A surface that mixes charged side chains with exposed hydrophobic ones poses a double problem: a binder must cover the nonpolar patches while compensating the charges it takes out of water. The target here, a bacteriophage protein from Burkholderiaceae, presents such a mixture on its helices and loops.

Target sequence: MSRNMATAPLGLRLANWGNAARGVYDRVDAARITKAWETLHPRHRDMLRMVYLWHADREVICRRLHIPRRPAQRFALELAAAHAALARALETGNQDRDFRPPTVDGGD

Starting antibody Fv: VH: QVQLVQSGAEVKKPGASVKVSCKAFGYISPDDDLHWVRQAPGQGLEWVGWIDPIEGFARYAQKFQGRVTMTRDTSISTAYMELSRLRSDDTAVYYCARSSDRFSNRFDSWGQGTMVTVSS VL: DIQMTQSPSSVSASVGDRVTIACQASQYISNNLNWYQQRPGKAPQLLIYKASTLQSGVPSRFSGSGSGTDFTLTINSLQPEDFATYYCQQGYKLPLTFGGGTKLEIK

The predicted pose of the binder on its target:
Amino acid sequence: MSRNMATAPLGLRLANWGNAARGVYDRVDAARITKAWETLHPRHRDMLRMVYLWHADREVICRRLHIPRRPAQRFALELAAAHAALARALETGNQDRDFRPPTVDGGD
Amino acid sequence: QVQLVQSGAEVKKPGASVKVSCKAFGYISPDDDLHWVRQAPGQGLEWVGWIDPIEGFARYAQKFQGRVTMTRDTSISTAYMELSRLRSDDTAVYYCARSSDRFSNRFDSWGQGTMVTVSS
Amino acid sequence: DIQMTQSPSSVSASVGDRVTIACQASQYISNNLNWYQQRPGKAPQLLIYKASTLQSGVPSRFSGSGSGTDFTLTINSLQPEDFATYYCQQGYKLPLTFGGGTKLEIK
Repeated sequence: MSRNMATAPLGLRLANWGNAARGVYDRVDAARITKAWETLHPRHRDMLRMVYLWHADREVICRRLHIPRRPAQRFALELAAAHAALARALETGNQDRDFRPPTVDGGD
Repeated sequence: QVQLVQSGAEVKKPGASVKVSCKAFGYISPDDDLHWVRQAPGQGLEWVGWIDPIEGFARYAQKFQGRVTMTRDTSISTAYMELSRLRSDDTAVYYCARSSDRFSNRFDSWGQGTMVTVSS
Repeated sequence: DIQMTQSPSSVSASVGDRVTIACQASQYISNNLNWYQQRPGKAPQLLIYKASTLQSGVPSRFSGSGSGTDFTLTINSLQPEDFATYYCQQGYKLPLTFGGGTKLEIK
């Protein structure tokens, strides 16, 4: 049974998503990340894929996304925006889908 | 659309190196990726690696790491794959292939292939 | 690495038949699955991408379906020119990987 990565920090979940985490690959959590990622604006999708799934260098990413290489903080701001968008998508998609008798939760 | 034309067949001895070229004709977007895929006789397809033809950044499948180098010469729209320390199980047809969509990583244009034969 | 398992490894069929080829990924790959046709002595050619999108110029008798880990290529009215080997390929993450191929022989 895979570990439950859903409560881990996003950075660890994304490392797992790209096969870069230490430990056993959590394929269930990677699938959750992919589903949320698929809902993102294309610019955020491209950023996260190139960083985490392709491990592309910053120069390639900046050119392809038209990110100015100066000031250096521009790349970090774009990446942070992509992370925030993904986190938001994960929150709206985080619901129990168990077939067992429901426990009433009260809210999302 | 785009046409990829590869260099001719090569016969090499074990321990040698081979350098295969892939010249592009037609429109090439700066965002296109170039990939190399090989196929041993009677076998399936195996991804070797890719190169960003503008920046020259490349990534290789782990089994080729340390033996393969992918480069390009933008002035003549040509990419190269060099494989060193050849052994008999490197005998294959080597294809270059273009991907115009980083999201799907589909190979929508292929070179004709270059047969590399490694024999004692 | 993502292993791609194709079945069957070979199939014989008659002109006009419907043929179905399966492909399974060892990890969730969303719809990031591409299909290629390779005729003897030729380079592969893209047929279908993103699981179900037909490449321009490919006859409509080809179709693809599936998502996640299980995918299918279907040829609905087999023609003599469809004699070839078919490969699936995941485009989801590096290294990119192919299925073992399905050789289609026409009787």

Binder residues are marked HC or LC for heavy or light chain, and unmarked residues belong to the target. Numbering runs sequentially along each chain. All structures and outcomes are computed predictions, so real binding may differ. Each variant is compared with the parent, the best design so far.

The HC W50Q variant's predicted grip on the target is far looser than before. HC Trp50 rests against Trp54, whereas with glutamine no reliable binding pose emerges. The broad indole ring probably provides support that a small polar amide cannot.

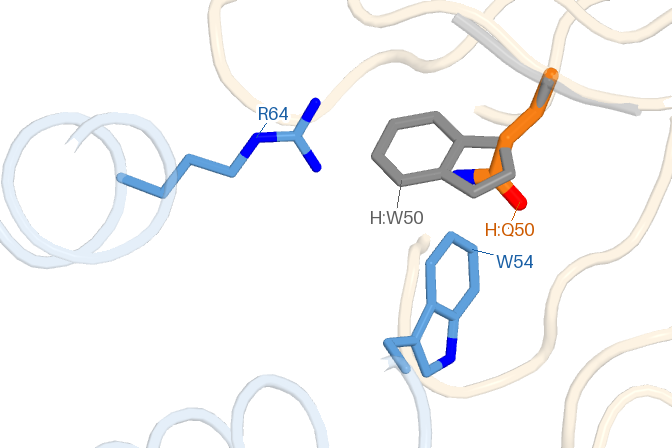
HC W50Q laid onto the parent's pose, with the old side chain gray, the new one orange, and target Trp54 and Arg64 blue. In every panel, a dashed line is a polar contact in that particular model; only those that persist from model to model count as bonds in the text.

The LC N32D variant, set against the parent, is predicted to be a far stronger binder. The asparagine has no steady partner, but the similarly sized aspartate forms a salt bridge with Arg49. That pairing likely drives the gain, perhaps helped by a new backbone hydrogen bond between LC Leu94 and Leu53. This variant becomes the parent.

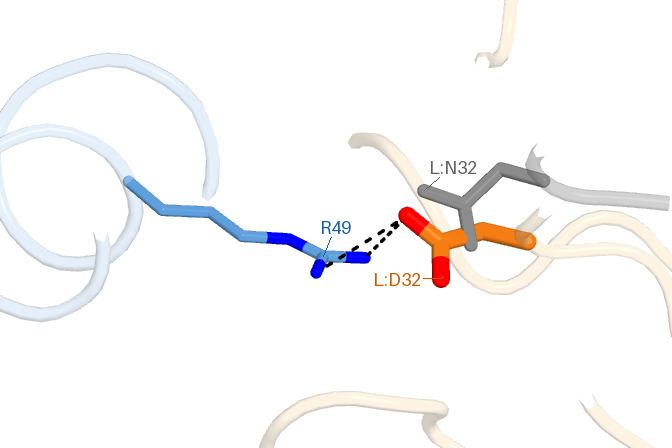
LC N32D with target Arg49.

The expected consequence of HC D52E is preserved binding. Either acid touches Val60 and pairs with Arg63 and Arg64, so there seems to be room for the extra methylene. As with any tie, the parent stays.

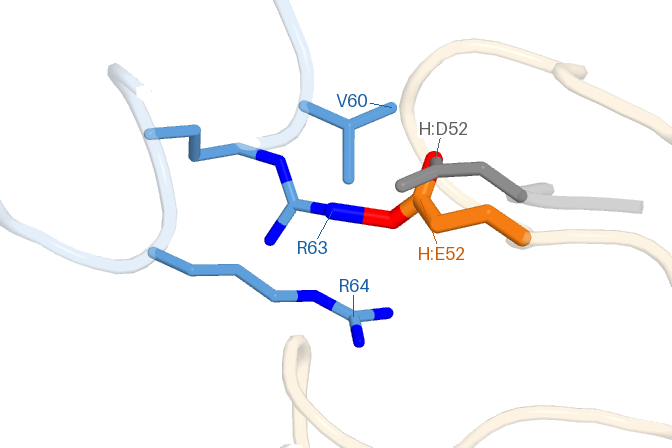
HC D52E with target Val60, Arg63 and Arg64.

With HC P30Y, the modelled grip is no tighter or looser. The proline's backbone hydrogen bond to Arg63 gives way to a glancing contact, suggesting that this bond is dispensable.

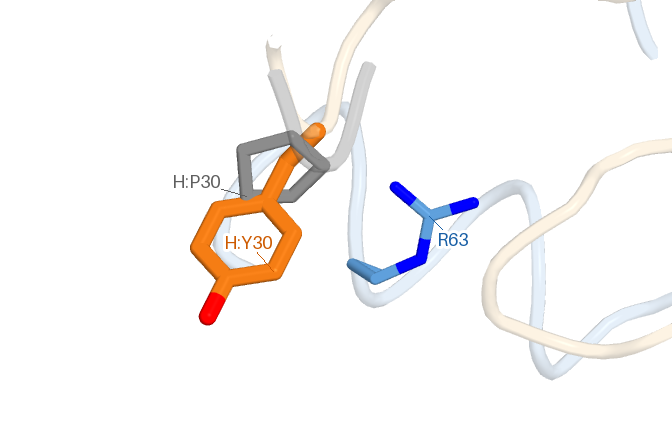
HC P30Y with target Arg63.

HC E55Y gives a weaker predicted binder than the parent. The glutamate forms salt bridges with Arg63 and Arg69. Tyrosine still lies against the former and hydrogen-bonds to the latter, but neutral contacts apparently cannot replace the charge.

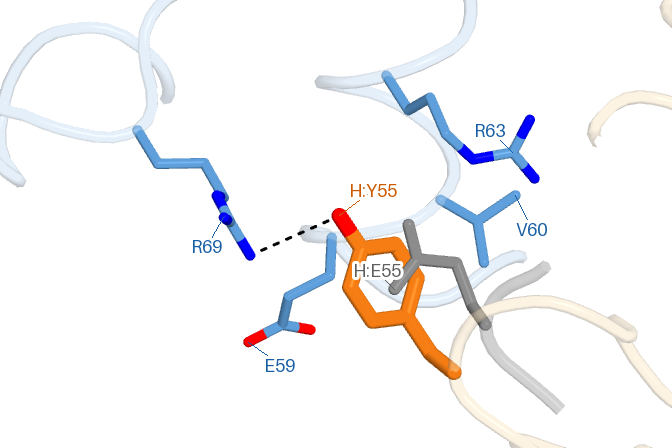
HC E55Y with target Glu59, Arg63 and Arg69.

The computed consequence of HC D33E is weakened binding. The salt bridge to Arg64 survives and packing against it is added, so the contacts do not explain the loss. The longer side chain may fit only with strain.

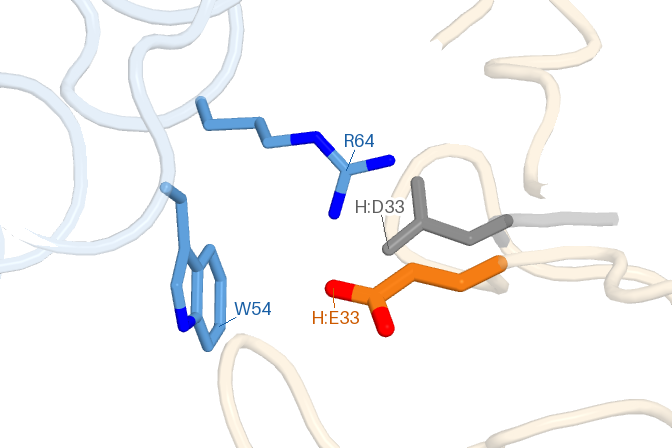
HC D33E with target Trp54 and Arg64.

HC I54E leaves the predicted grip about the same. Both side chains lean on Arg63, and the glutamate forms no salt bridge. Placing an acid near an arginine does not guarantee that they pair.

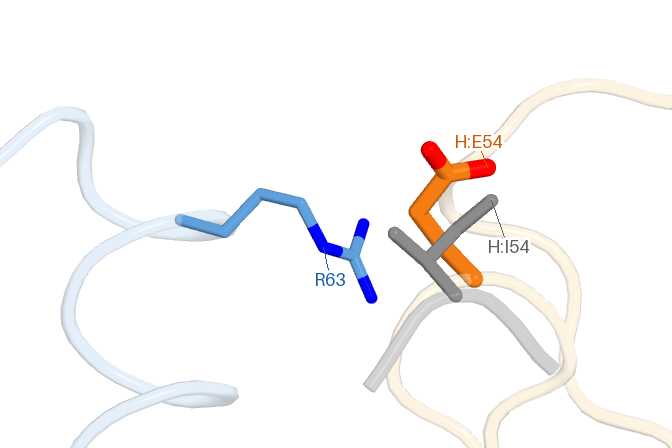
HC I54E with target Arg63.

Set against the parent, LC K93F is expected to bind more weakly. The lysine hydrogen-bonds to the backbone of Trp17. Phenylalanine keeps the Leu53 contact but trades that bond for packing on Gly18 and Asn19, while neighbouring LC Leu94 loses its backbone bond to Leu53. The bulky ring may disturb how the loop sits.

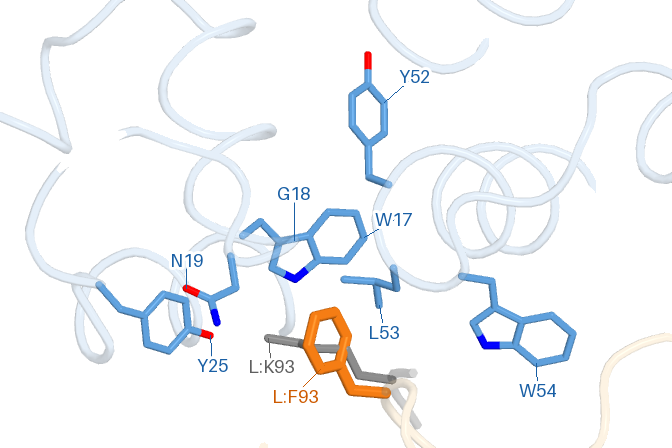
LC K93F with target Trp17, Gly18, Asn19 and Leu53.

For HC F103S, the predicted result is preserved binding. Serine gives up the ring's contact with Asp46 but keeps the backbone hydrogen bond to Arg49, so the ring itself seems to contribute little.

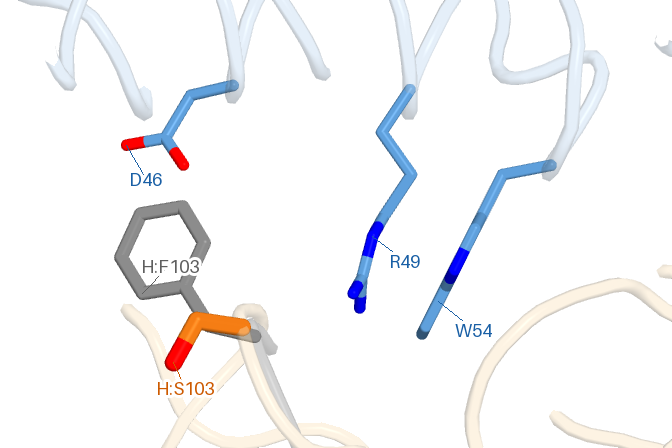
HC F103S with target Asp46, Arg49 and Trp54.

The HC F103Y variant's computed grip matches the parent's. Tyrosine keeps the phenylalanine's contacts and adds a hydrogen bond to Asp46. Such a bond may merely replace one to water, or be offset by contacts lost elsewhere, including that of HC Arg102 with Arg64.

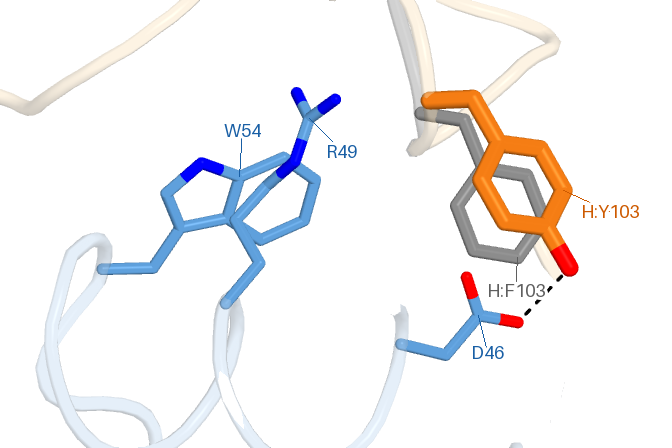
HC F103Y with target Asp46, Arg49 and Trp54.

Compared with the parent, HC E55R is a far weaker binder in the prediction. Arginine gains a salt bridge to Glu59, but puts positive charge beside Arg63 and Arg69, the glutamate's former partners. The order of acid, then neutral tyrosine, then base suggests that charge governs this position.

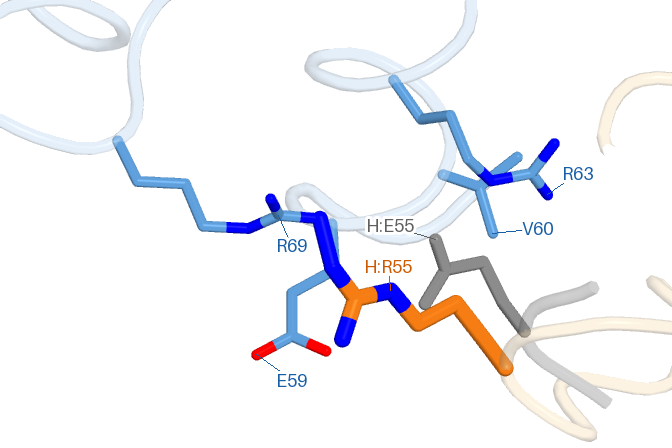
HC E55R with target Glu59, Arg63 and Arg69.

The modelled consequence of HC I54A is preserved binding. Even alanine still touches Arg63, so the isoleucine's bulk appears unnecessary.

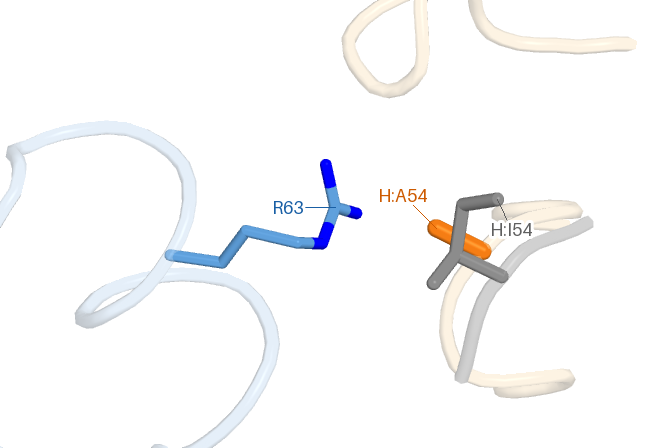
HC I54A with target Arg63.

With HC F57Y, the expected grip is much as before. The ring stays on Asp57 and Val60 and exchanges Ala56 for Glu59, while the added hydroxyl finds no hydrogen bond on the target.

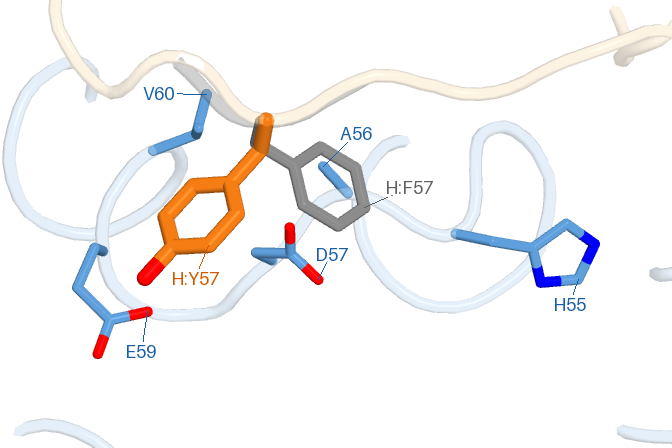
HC F57Y with target Ala56, Asp57, Glu59 and Val60.

The LC Y92L variant is a stronger predicted binder than the parent. Leucine retains packing on Trp37 and Leu53, while hydrogen bonds to Trp17, Thr34 and Arg49 disappear. Elsewhere, HC Phe103 meets Arg64 and LC Gln27 meets Arg27. A compact nonpolar side chain plausibly fits this hydrophobic patch well enough to outweigh the lost bonds. The change is carried forward.

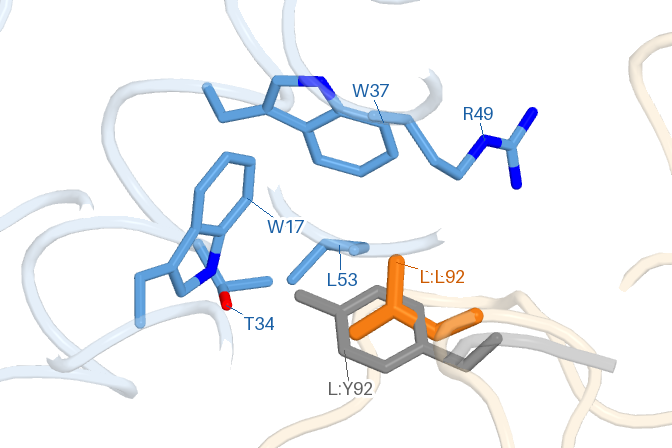
LC Y92L with target Trp17, Thr34, Trp37 and Leu53.

The predicted consequence of LC S30R is weakened binding. Serine's hydrogen bond to Glu38 becomes a salt bridge, which looks favorable and does not explain the result. Immobilizing and desolvating a long arginine may cost more than the pairing returns.

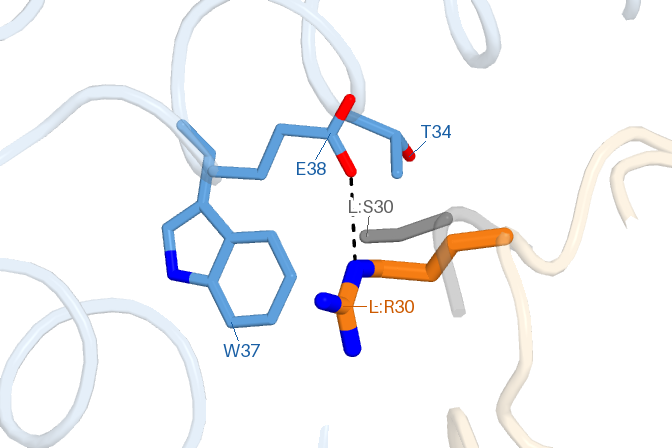
LC S30R with target Thr34, Trp37 and Glu38.

LC K93I makes the modelled grip neither tighter nor looser. In this parent the lysine hydrogen-bonds to Asn19, Tyr25 and the Trp17 backbone, and isoleucine keeps only its packing on Leu53. Those bonds therefore look dispensable, and phenylalanine's earlier cost more likely comes from its shape.

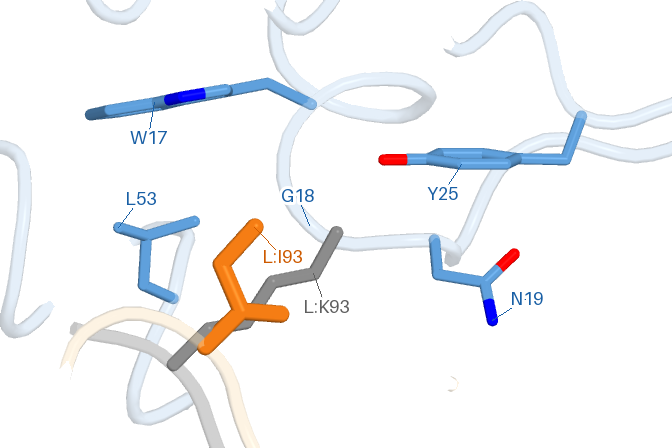
LC K93I with target Trp17, Asn19, Tyr25 and Leu53.

Against the parent, LC L94I is computed to be a stronger binder. Isoleucine keeps the backbone bond to Leu53 and the contact with Trp54, and also reaches His55. Branching nearer the backbone may improve the fit, though a salt bridge gained between HC Arg102 and Asp46 could contribute too. This variant becomes the parent.

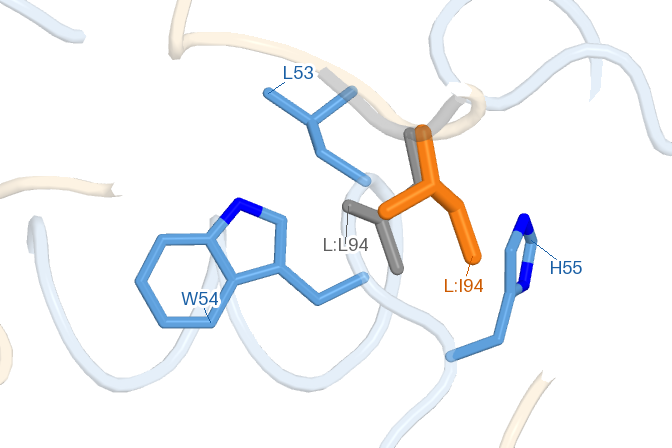
LC L94I with target Leu53, Trp54 and His55.

The expected consequence of HC F103K is greatly weakened binding. The binder adopts a different pose, in which this residue leaves Asp46 and Arg49 and bonds through its backbone to Arg64. Since serine and tyrosine are tolerated in an earlier parent, positive charge near the target's arginines is a likelier cause than loss of the ring.

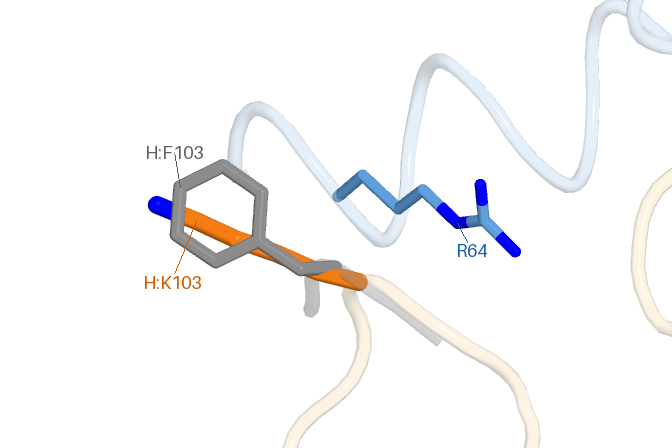
HC F103K with target Arg64, the parent laid onto the variant's pose.

The best design combines LC N32D, Y92L and L94I. It has a confidently modelled interface and is predicted to bind far better than the start.

Final sequence: VH: QVQLVQSGAEVKKPGASVKVSCKAFGYISPDDDLHWVRQAPGQGLEWVGWIDPIEGFARYAQKFQGRVTMTRDTSISTAYMELSRLRSDDTAVYYCARSSDRFSNRFDSWGQGTMVTVSS VL: DIQMTQSPSSVSASVGDRVTIACQASQYISNDLNWYQQRPGKAPQLLIYKASTLQSGVPSRFSGSGSGTDFTLTINSLQPEDFATYYCQQGLKIPLTFGGGTKLEIK

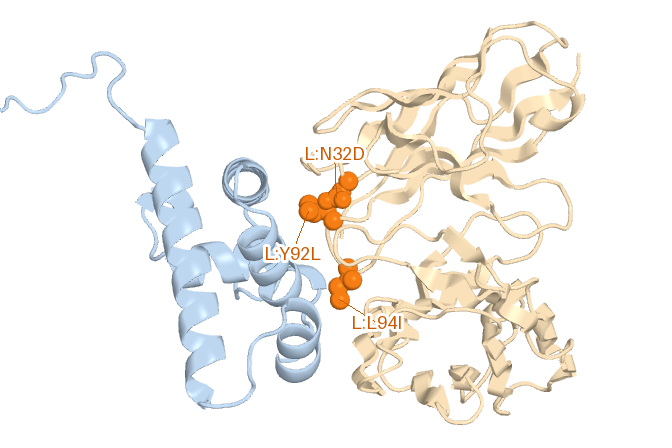
The final complex, with the target pale blue, the binder pale orange, and side chains that differ from the start as orange spheres.

The predictions favor a binder that meets this target's arginines with well-placed acids: LC Asp32 for Arg49, HC Glu55 for Arg63 and Arg69, and a short aspartate at HC 33 for Arg64. Either acid serves at HC 52. Around Trp37 and the stretch from Leu53 to Ala56, they favor nonpolar side chains of suitable shape, namely tryptophan at HC 50, leucine at LC 92 and isoleucine at LC 94. HC 30, 54 and 57 tolerate the changes tried, HC 103 accepts small or aromatic neutral residues, and LC 93 takes lysine or isoleucine. The predictions argue most strongly against glutamine at HC 50 and positive charge at HC 55 or 103. They also disfavor tyrosine at HC 55, a longer acid at HC 33, arginine at LC 30 and phenylalanine at LC 93.